# Fitting a minibinder to an Enterococcus HxlR-type protein

The surface this binder covers runs from the target's helices across its strands to a proline-rich loop, mixing positively charged side chains with nonpolar patches. The target is an HTH hxlR-type domain-containing protein from an unclassified Enterococcus, possibly just one domain of it.

Target sequence: MLTKEELPFCPVATTVDLIGNKWKLLIIRELLTGTKRFNEMNRVIDGISPKVLTQNLRKMEEDGIINRKVFAEIPPKVEYSLSELGDSLRPIINSMSDWGTDYIKKIL

Starting binder, a helical design of 93 residues: SSKLTPEGKKLLDEIKEKLENADPDWLSEKVKEMKESGNIEKEFKVLYKALKEAKKYYDMAYDFISMLPDLLYEEVGLSSSKILKMFEKAEKE

Co-folded model of the target and the binder:
């Protein structure tokens, strides 16, 4: 999570600091439909490398946006899901999707 | 642990570096090397045991191990049942 010292003046800038890159937004979009494993996300998020996906998942876990759960079985299963904080971003993701859909219709 | 071969101990050192740098692309490269070697089960056993030892140092080793089934399926072309049997055999050995 951001500390008090890390908070910007503008509330929009706070949101950008937490989720303001392409990969984080696409990861949240995937997790809105339920719990996923690493390879499930890597297959559907076009162009993301495993390294970039790993780095974003670590940062999002540190920021409290996602939960990571390890199941000690053979082989171990690792699952990712949205936290309560992460799930609260659903209206933002939906609004971005709606705007993007209308934009695409405009230029086609 | 003392159960790792010399090859496994060297691999463990390499794994620690890649885990410190959060770099799973190395894992895909190792799986491709297994396919090229023609000795997939032996190479898998060495890698799996080194990754299990790495869990003592890095929780992300769980993530690397959890990626292996899909990598073996996609990069090597093994069936899911073969992959599971390989994990079970390596765990017992």
């Amino acid at each position: 999570m951001l500390t008090k010292e890390e908070l910007p003046f503008c509330p929009v800038a706070t949101t950008v600091d937490l989720i303001g890159n392409k990969w984080k937004l696409l990861i949240i979009r995937e997790l809105l439909t339920g719990t996923k494993r690493f390879n499930e996300m890597n297959r559907v998020i076009d162009g993301i490398s495993p390294k970039v996906l790993t780095q974003n998942l670590r940062k999002m876990e540190e920021d409290g946006i996602i939960n990571r759960k390890v199941f000690a079985e053979i082989p171990p299963k690792v699952e990712y899901s949205l936290s309560e904080l992460g799930d609260s971003l659903r209206p933002i993701i939906n609004s971005m999707s709606d705007w993007g859909t209308d934009y695409i219709k405009k230029i086609l | 642990s003392s159960k790792l071969t010399p090859e496994g101990k060297k691999l463990l050192d390499e794994i620690k570096e890649k885990l410190e740098n959060a770099d799973p692309d190395w894992l895909s490269e190792k799986v491709k090397e297994m396919k090229e070697s023609g000795n997939i089960e032996k190479e898998f056993k060495v890698l799996y045991k080194a990754l299990k030892e790495a869990k003592k140092y890095y929780d992300m080793a769980y993530d690397f191990i959890s990626m292996l089934p899909d990598l073996l399926y996609e990069e090597v072309g093994l069936s899911s049942s073969k992959i599971l049997k390989m994990f079970e055999k390596a765990e017992k050995e």

Every structure and binding verdict here comes from computation, not measurement. Each step applies a pair of changes to the best design so far, so changed residues always belong to the binder.

## Binder helix 4 and the target's strands

Problem: Is p.Ser66Asp/p.Phe87Ser predicted to give a stronger binder, a weaker binder, or no change?

Solution: No change to speak of. Binder Ser66 only grazes the target, whereas Asp66 forms a salt bridge with target Arg37, rests against Lys77 and Val78, and hydrogen-bonds to the Val78 backbone. Ser87 meets target Pro75, as Phe87 does, while binder Asp23 leaves target Lys51. Gains and losses may cancel. The starting design stays.

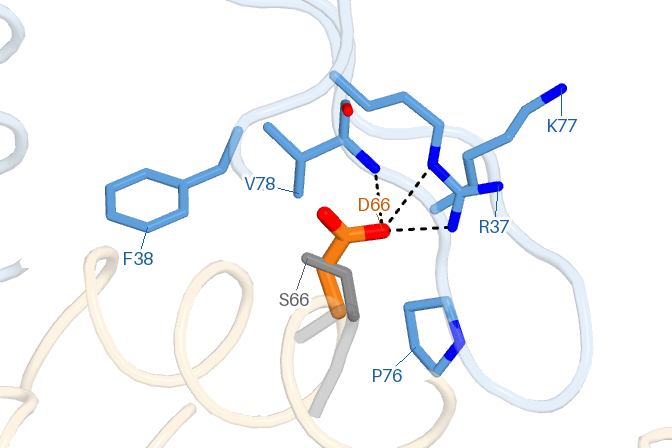
The p.Ser66Asp change, with the old side chain gray, the new one orange, and target Arg37, Phe38, Pro76, Lys77 and Val78 blue. Here and below, any dashes link polar atoms that lie close in one sampled model; only those that persist from model to model count as bonds in the text.

Problem: Does predicted binding get worse or better with p.Ser66Leu/p.Phe87Ile?

Solution: Far worse, most likely. The variant cannot be placed reliably, so its contacts are unknown. Leucine may be too bulky and nonpolar beside target Lys77 and Val78, or isoleucine may suit target Pro75 less well than a flat ring does. Neither change is kept.

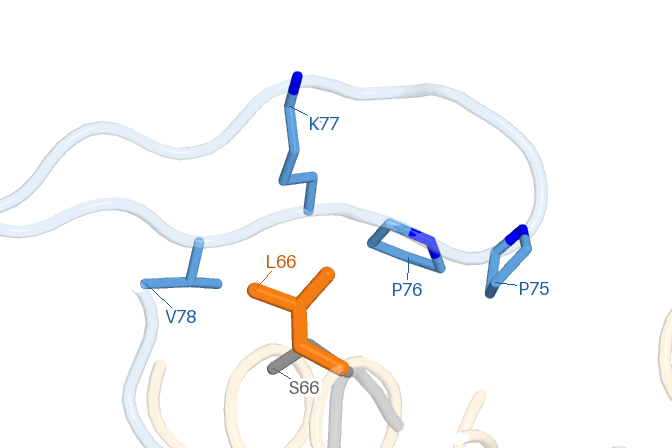
The p.Ser66Leu change, overlaid on the earlier pose beside target Pro75, Pro76, Lys77 and Val78.

Problem: The p.Lys30Arg/p.Met60Tyr variant and the best design so far are expected to bind about equally. True or false?

Solution: False; the variant is predicted to bind far better. Binder Met60 lies against target Thr54 and Arg58. Tyr60 lies against target Arg58 and Arg68 and hydrogen-bonds to Glu61, plausibly because a ring suits flat arginine groups while its hydroxyl reaches the acid. Binder Ala22, Tyr62 and Ser66 gain contacts with target Thr54, Ala72 and Lys77 respectively, although binder Asp23 and Asp70 lose target Lys51 and Arg43. Position 30 has no lasting contact either way, but the two changes are not tested apart. Both are carried forward.

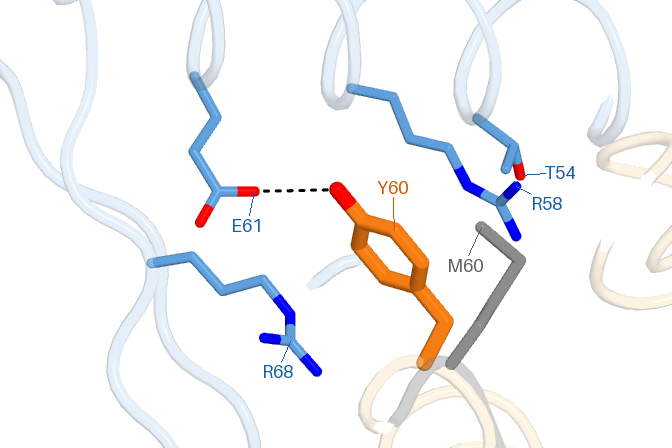
The p.Met60Tyr change with target Thr54, Arg58, Glu61 and Arg68.

Problem: Which prediction fits p.Asp59Ser/p.Tyr62Phe: stronger binder, weaker binder, or no change?

Solution: A much weaker predicted binder. Ser59 keeps the backbone hydrogen bond to target Arg68 but loses the aspartate's salt bridge. Phe62 retains the tyrosine's contacts with target Val70, Ala72 and Pro76 and adds Phe71 and Val78. The wider packing apparently cannot make up for the missing charge, the missing hydroxyl, or both. The pair is dropped.

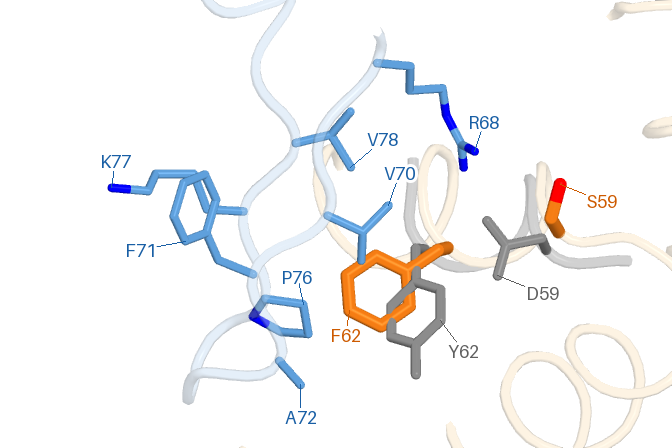
The p.Asp59Ser/p.Tyr62Phe changes with target Arg68, Val70, Phe71, Ala72, Pro76 and Val78.

Problem: With p.Asp59Glu/p.Phe87Arg, is modelled binding worse or better?

Solution: Most likely far worse, and no dependable binding arrangement emerges. Glutamate keeps the charge of Asp59 but may be too long to pair well with target Arg68. Arg87, replacing a ring on target Pro75, may also bring unwelcome charge to a nonpolar loop. Both are discarded.

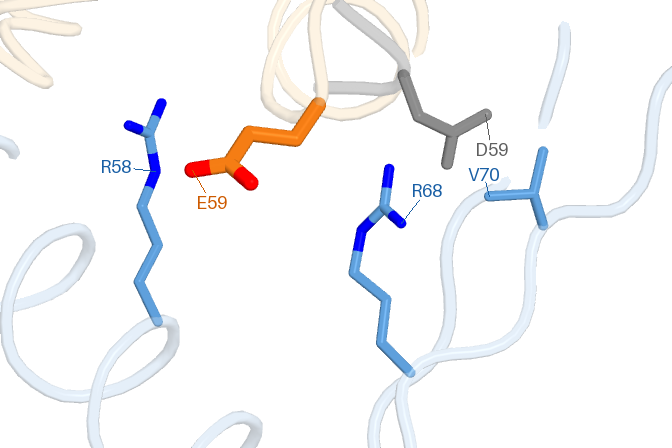
The p.Asp59Glu change, overlaid on the earlier pose near target Arg58, Arg68 and Val70.

## Around target Arg58, Arg68 and Tyr80

Problem: Predicted binding stays about level with p.Glu20Leu/p.Asp63Leu. True or false?

Solution: False; computed binding is far worse. Binder Asp63 forms a salt bridge with target Arg68, hydrogen-bonds to Tyr80 and touches Val78, while binder Glu20 only brushes target Arg58. Leucine can make neither polar bond, which may explain why the variant finds no clear position on the target. It is set aside.

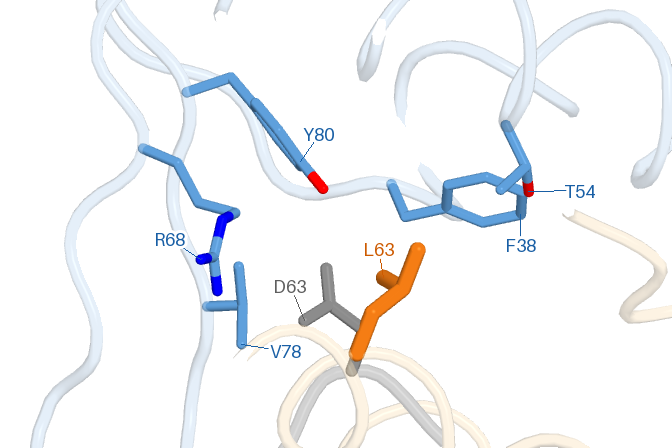
The p.Asp63Leu change with target Phe38, Thr54, Arg68, Val78 and Tyr80.

Problem: Does p.Tyr60Gln/p.Glu91Ile sort as a stronger predicted binder, a weaker one, or no change?

Solution: Much weaker, by prediction, with no trustworthy structure to inspect. Glutamine removes the ring lying against target Arg58 and Arg68, and isoleucine replaces a glutamate that touches target Ile74. Either could be responsible, and neither is kept.

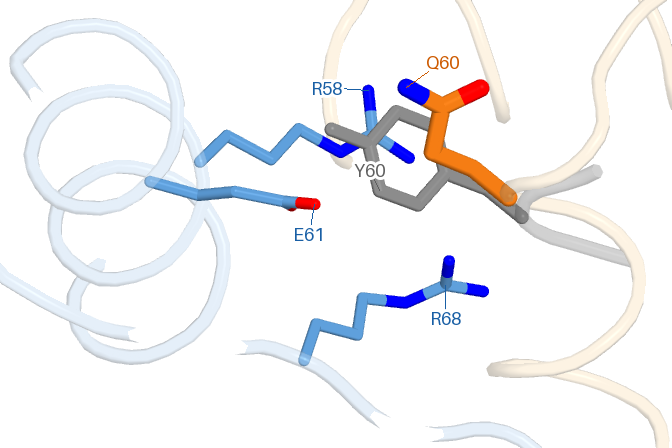
The p.Tyr60Gln change with target Arg58, Glu61 and Arg68.

Problem: Should we expect worse or better binding from p.Pro24Thr/p.Asp63Trp?

Solution: Far worse binding is expected, and the variant's placement is uncertain. Tryptophan puts a large neutral ring where Asp63 pairs with target Arg68. Losing Pro24 may also loosen the part of binder helix 2 that sits on target Pro50, Lys51 and Thr54. Both changes are dropped.

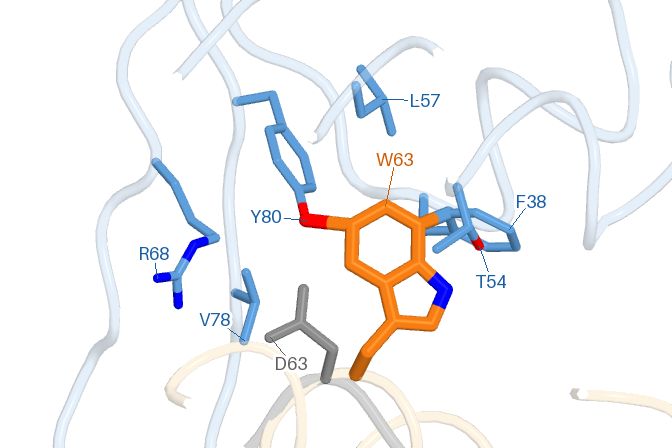
The p.Asp63Trp change with target Phe38, Thr54, Leu57, Arg68, Val78 and Tyr80.

Problem: The p.Asp63Met/p.Ile65Asp variant roughly matches the best design so far in modelled binding. True or false?

Solution: False; it is modelled as far worse, again without a reliable complex. Even flexible methionine lacks the charge that target Arg68 seems to favor, and Asp65 puts an acid where isoleucine covers target Pro76. The variant is not kept.

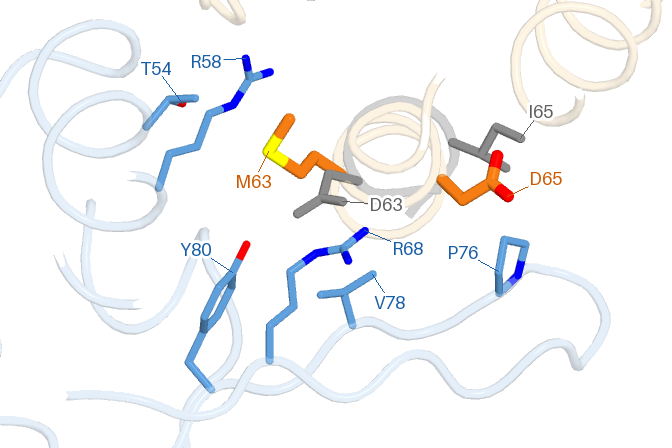
The p.Asp63Met/p.Ile65Asp changes, overlaid on the earlier pose near target Arg68, Pro76, Val78 and Tyr80.

## The patches at target Pro50, Pro75 and Pro76

Problem: Stronger binder, weaker binder, or no change: what is predicted for p.Asp25Glu/p.Phe87Tyr?

Solution: A weaker binder is predicted. Glu25 keeps the aspartate's contact with target Pro50 and also reaches Lys51, hydrogen-bonding to its backbone. Tyr87 keeps target Pro75 and adds Ile74. These added contacts do not explain the decline. Asp25 and Phe87 stay in the binder.

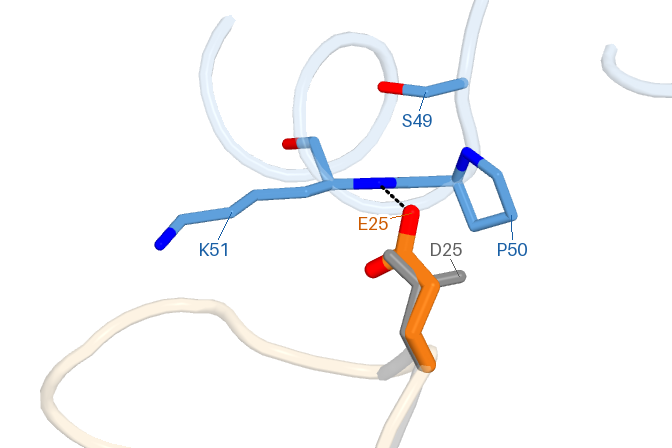
The p.Asp25Glu change with target Ser49, Pro50 and Lys51.

Problem: Does p.Ile65Met/p.Ser66Val make computed binding worse or better?

Solution: Worse, most likely. Met65 still touches target Pro76, and Val66 adds that proline to the serine's contacts with target Lys77 and Val78. However, binder Ala22, Asp25 and Asp63 lose their packing against target Thr54, Pro50 and Val78 respectively. The new side chains may nudge the binder out of position, and they are not retained.

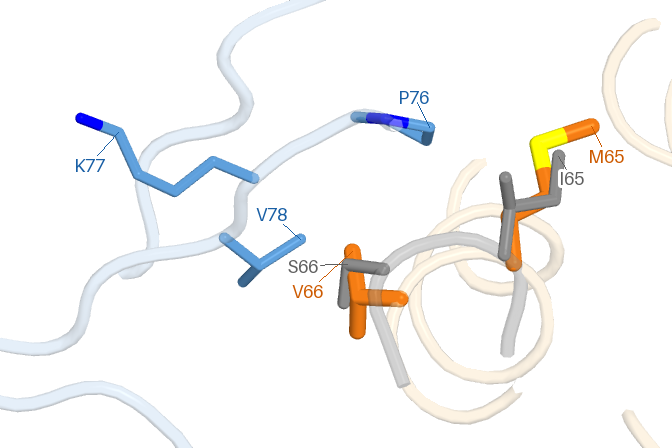
The p.Ile65Met/p.Ser66Val changes with target Pro76, Lys77 and Val78.

Problem: Expected binding is about the same after p.Glu20Trp/p.Pro69Gln. True or false?

Solution: False; it is predicted to be far worse. Position 20 still only skims target Arg58, and Gln69 meets target Pro75 as the proline does. The binder gains polar links to target Arg37 and Asn39, but its Ala22, Asp25 and Ser66 come away from target Thr54, Pro50 and Lys77. Removing a proline could reshape helix 4, though the tryptophan may also contribute. The pair is discarded.

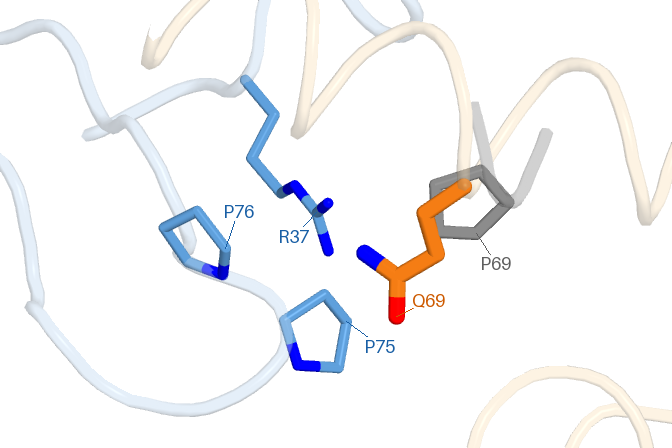
The p.Pro69Gln change with target Arg37, Pro75 and Pro76.

Problem: Where does the prediction put p.Glu20Val/p.Asp25Tyr: stronger, weaker, or unchanged?

Solution: Much weaker in predicted binding. Val20, like the glutamate, hardly reaches target Arg58, and Tyr25 makes only glancing contact with target Pro50, where Asp25 sits snugly. Removing two acids near a positively charged surface may also cost attraction. Neither change goes forward.

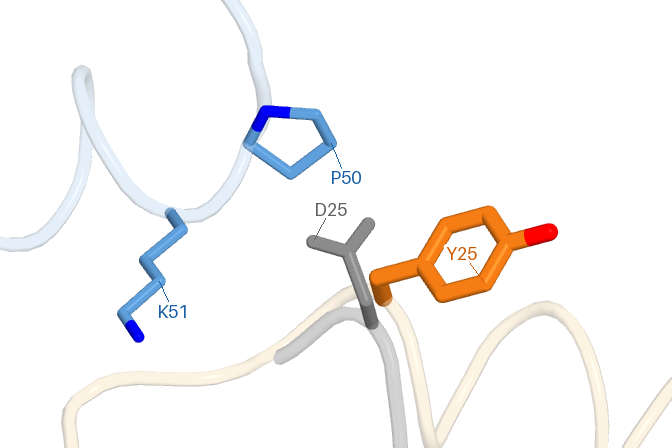
The p.Asp25Tyr change with target Pro50 and Lys51.

## The target's helical face from Lys51 to Glu61

Problem: Is binding predicted to get worse or better with p.Ala22Phe/p.Ile65Ala?

Solution: Far worse, most likely. Phe22 touches target Thr54 and Arg58 as alanine does, but binder Leu19 loses its backbone hydrogen bond to that arginine and binder Pro24 loses the threonine, suggesting crowding. Ala65 scarcely reaches target Pro76, which isoleucine covers. New contacts elsewhere apparently do not compensate, and both changes are dropped.

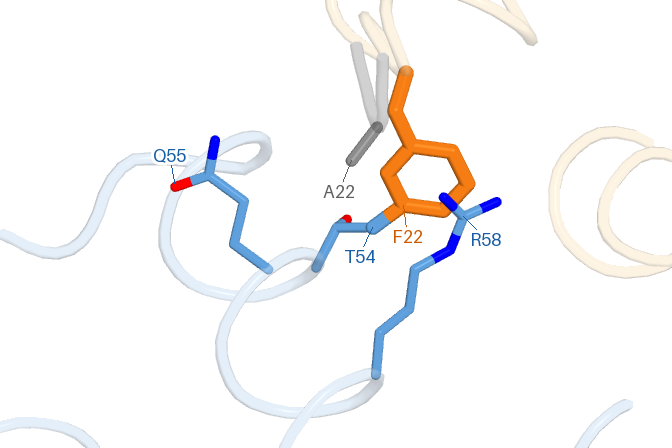
The p.Ala22Phe change with target Thr54, Gln55 and Arg58.

Problem: The p.Leu19Glu/p.Tyr60Lys variant and the best design so far are computed to bind about equally. True or false?

Solution: False; the variant's predicted binding is far worse. Glu19 trades a backbone hydrogen bond for a salt bridge with target Arg58, and Lys60 forms a salt bridge with target Glu61 in place of the tyrosine's hydrogen bond. Yet the lysine brings positive charge close to target Arg68, and binder Asp59 loses both its bonds to that arginine. This disruption may outweigh the new pairings. The variant is set aside.

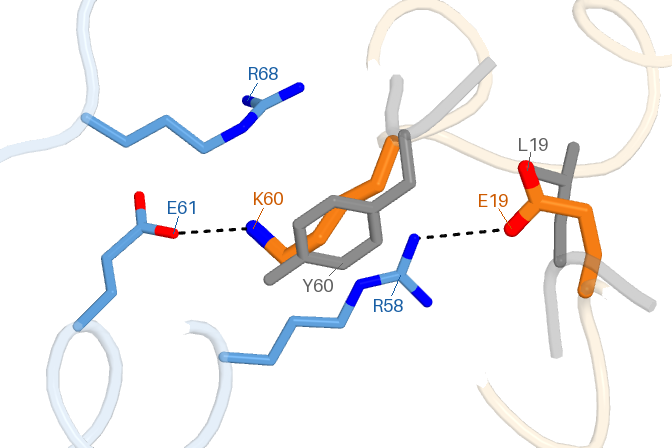
The p.Leu19Glu/p.Tyr60Lys changes with target Arg58, Glu61 and Arg68.

Problem: Is p.Leu19Ile/p.Asp23Glu modelled as a stronger binder, a weaker binder, or no change?

Solution: A stronger binder, by prediction. Ile19 preserves the backbone hydrogen bond to target Arg58. Binder Asp23 has no stable contact, whereas Glu23 lies against target Lys51 and forms a salt bridge with it. The longer acid plausibly closes the gap, though this step does not separate its effect from the isoleucine's. Both are kept.

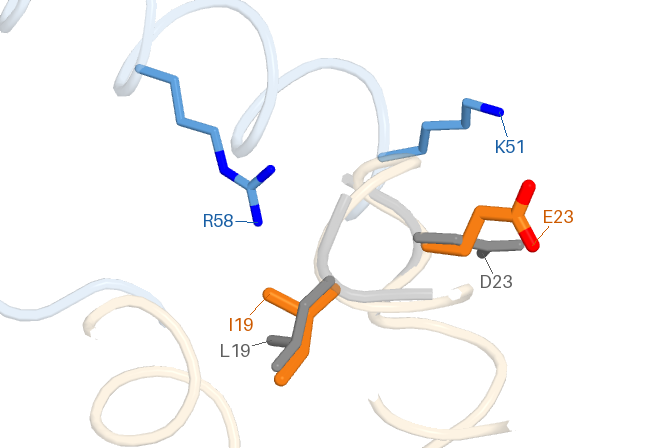
The p.Leu19Ile/p.Asp23Glu changes with target Lys51 and Arg58.

## The whole interface

The best design overall carries p.Leu19Ile/p.Asp23Glu/p.Lys30Arg/p.Met60Tyr. It is predicted to bind far better than the starting design, with a confidently modelled interface.

Final sequence: SSKLTPEGKKLLDEIKEKIENAEPDWLSERVKEMKESGNIEKEFKVLYKALKEAKKYYDYAYDFISMLPDLLYEEVGLSSSKILKMFEKAEKE

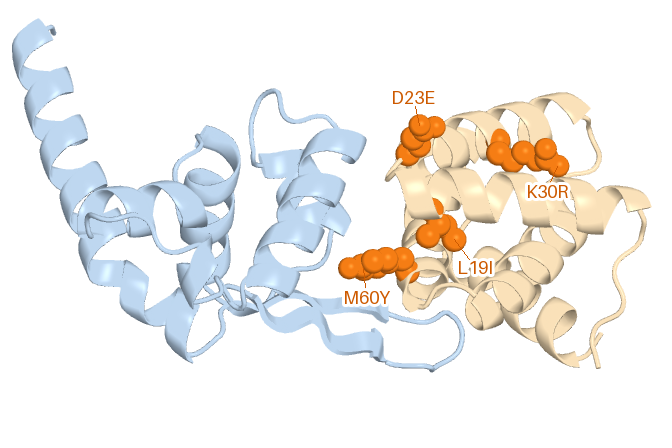
The whole final complex, with the target pale blue, the binder pale orange and the side chains that differ from the start as orange spheres.

Because the changes come in pairs, preferences at single positions remain inferences. On binder helix 4, the predictions favor short acids at 59 and 63 facing target Arg68, and a tyrosine at 60 spanning target Arg58, Glu61 and Arg68. Binder Tyr62, Ile65, Pro69 and Phe87 supply nonpolar surface for the target's proline-rich loop, while position 66 seems best small and polar. Nearby, binder Met67 covers target Phe38, and binder Asp70 and Glu74 pair with target Arg43.

Against the target's Pro50, Lys51 and Thr54, the favored binder has a small Ala22, a long acid at 23, and Pro24 followed by Asp25.

The predictions disfavor variants that remove the acids facing target Arg68, put positive charge beside it, add nonpolar bulk at binder positions 22 or 66, or replace binder Ile65 or Pro69. They favor added contacts only when the rest of the fit holds, and even then not always.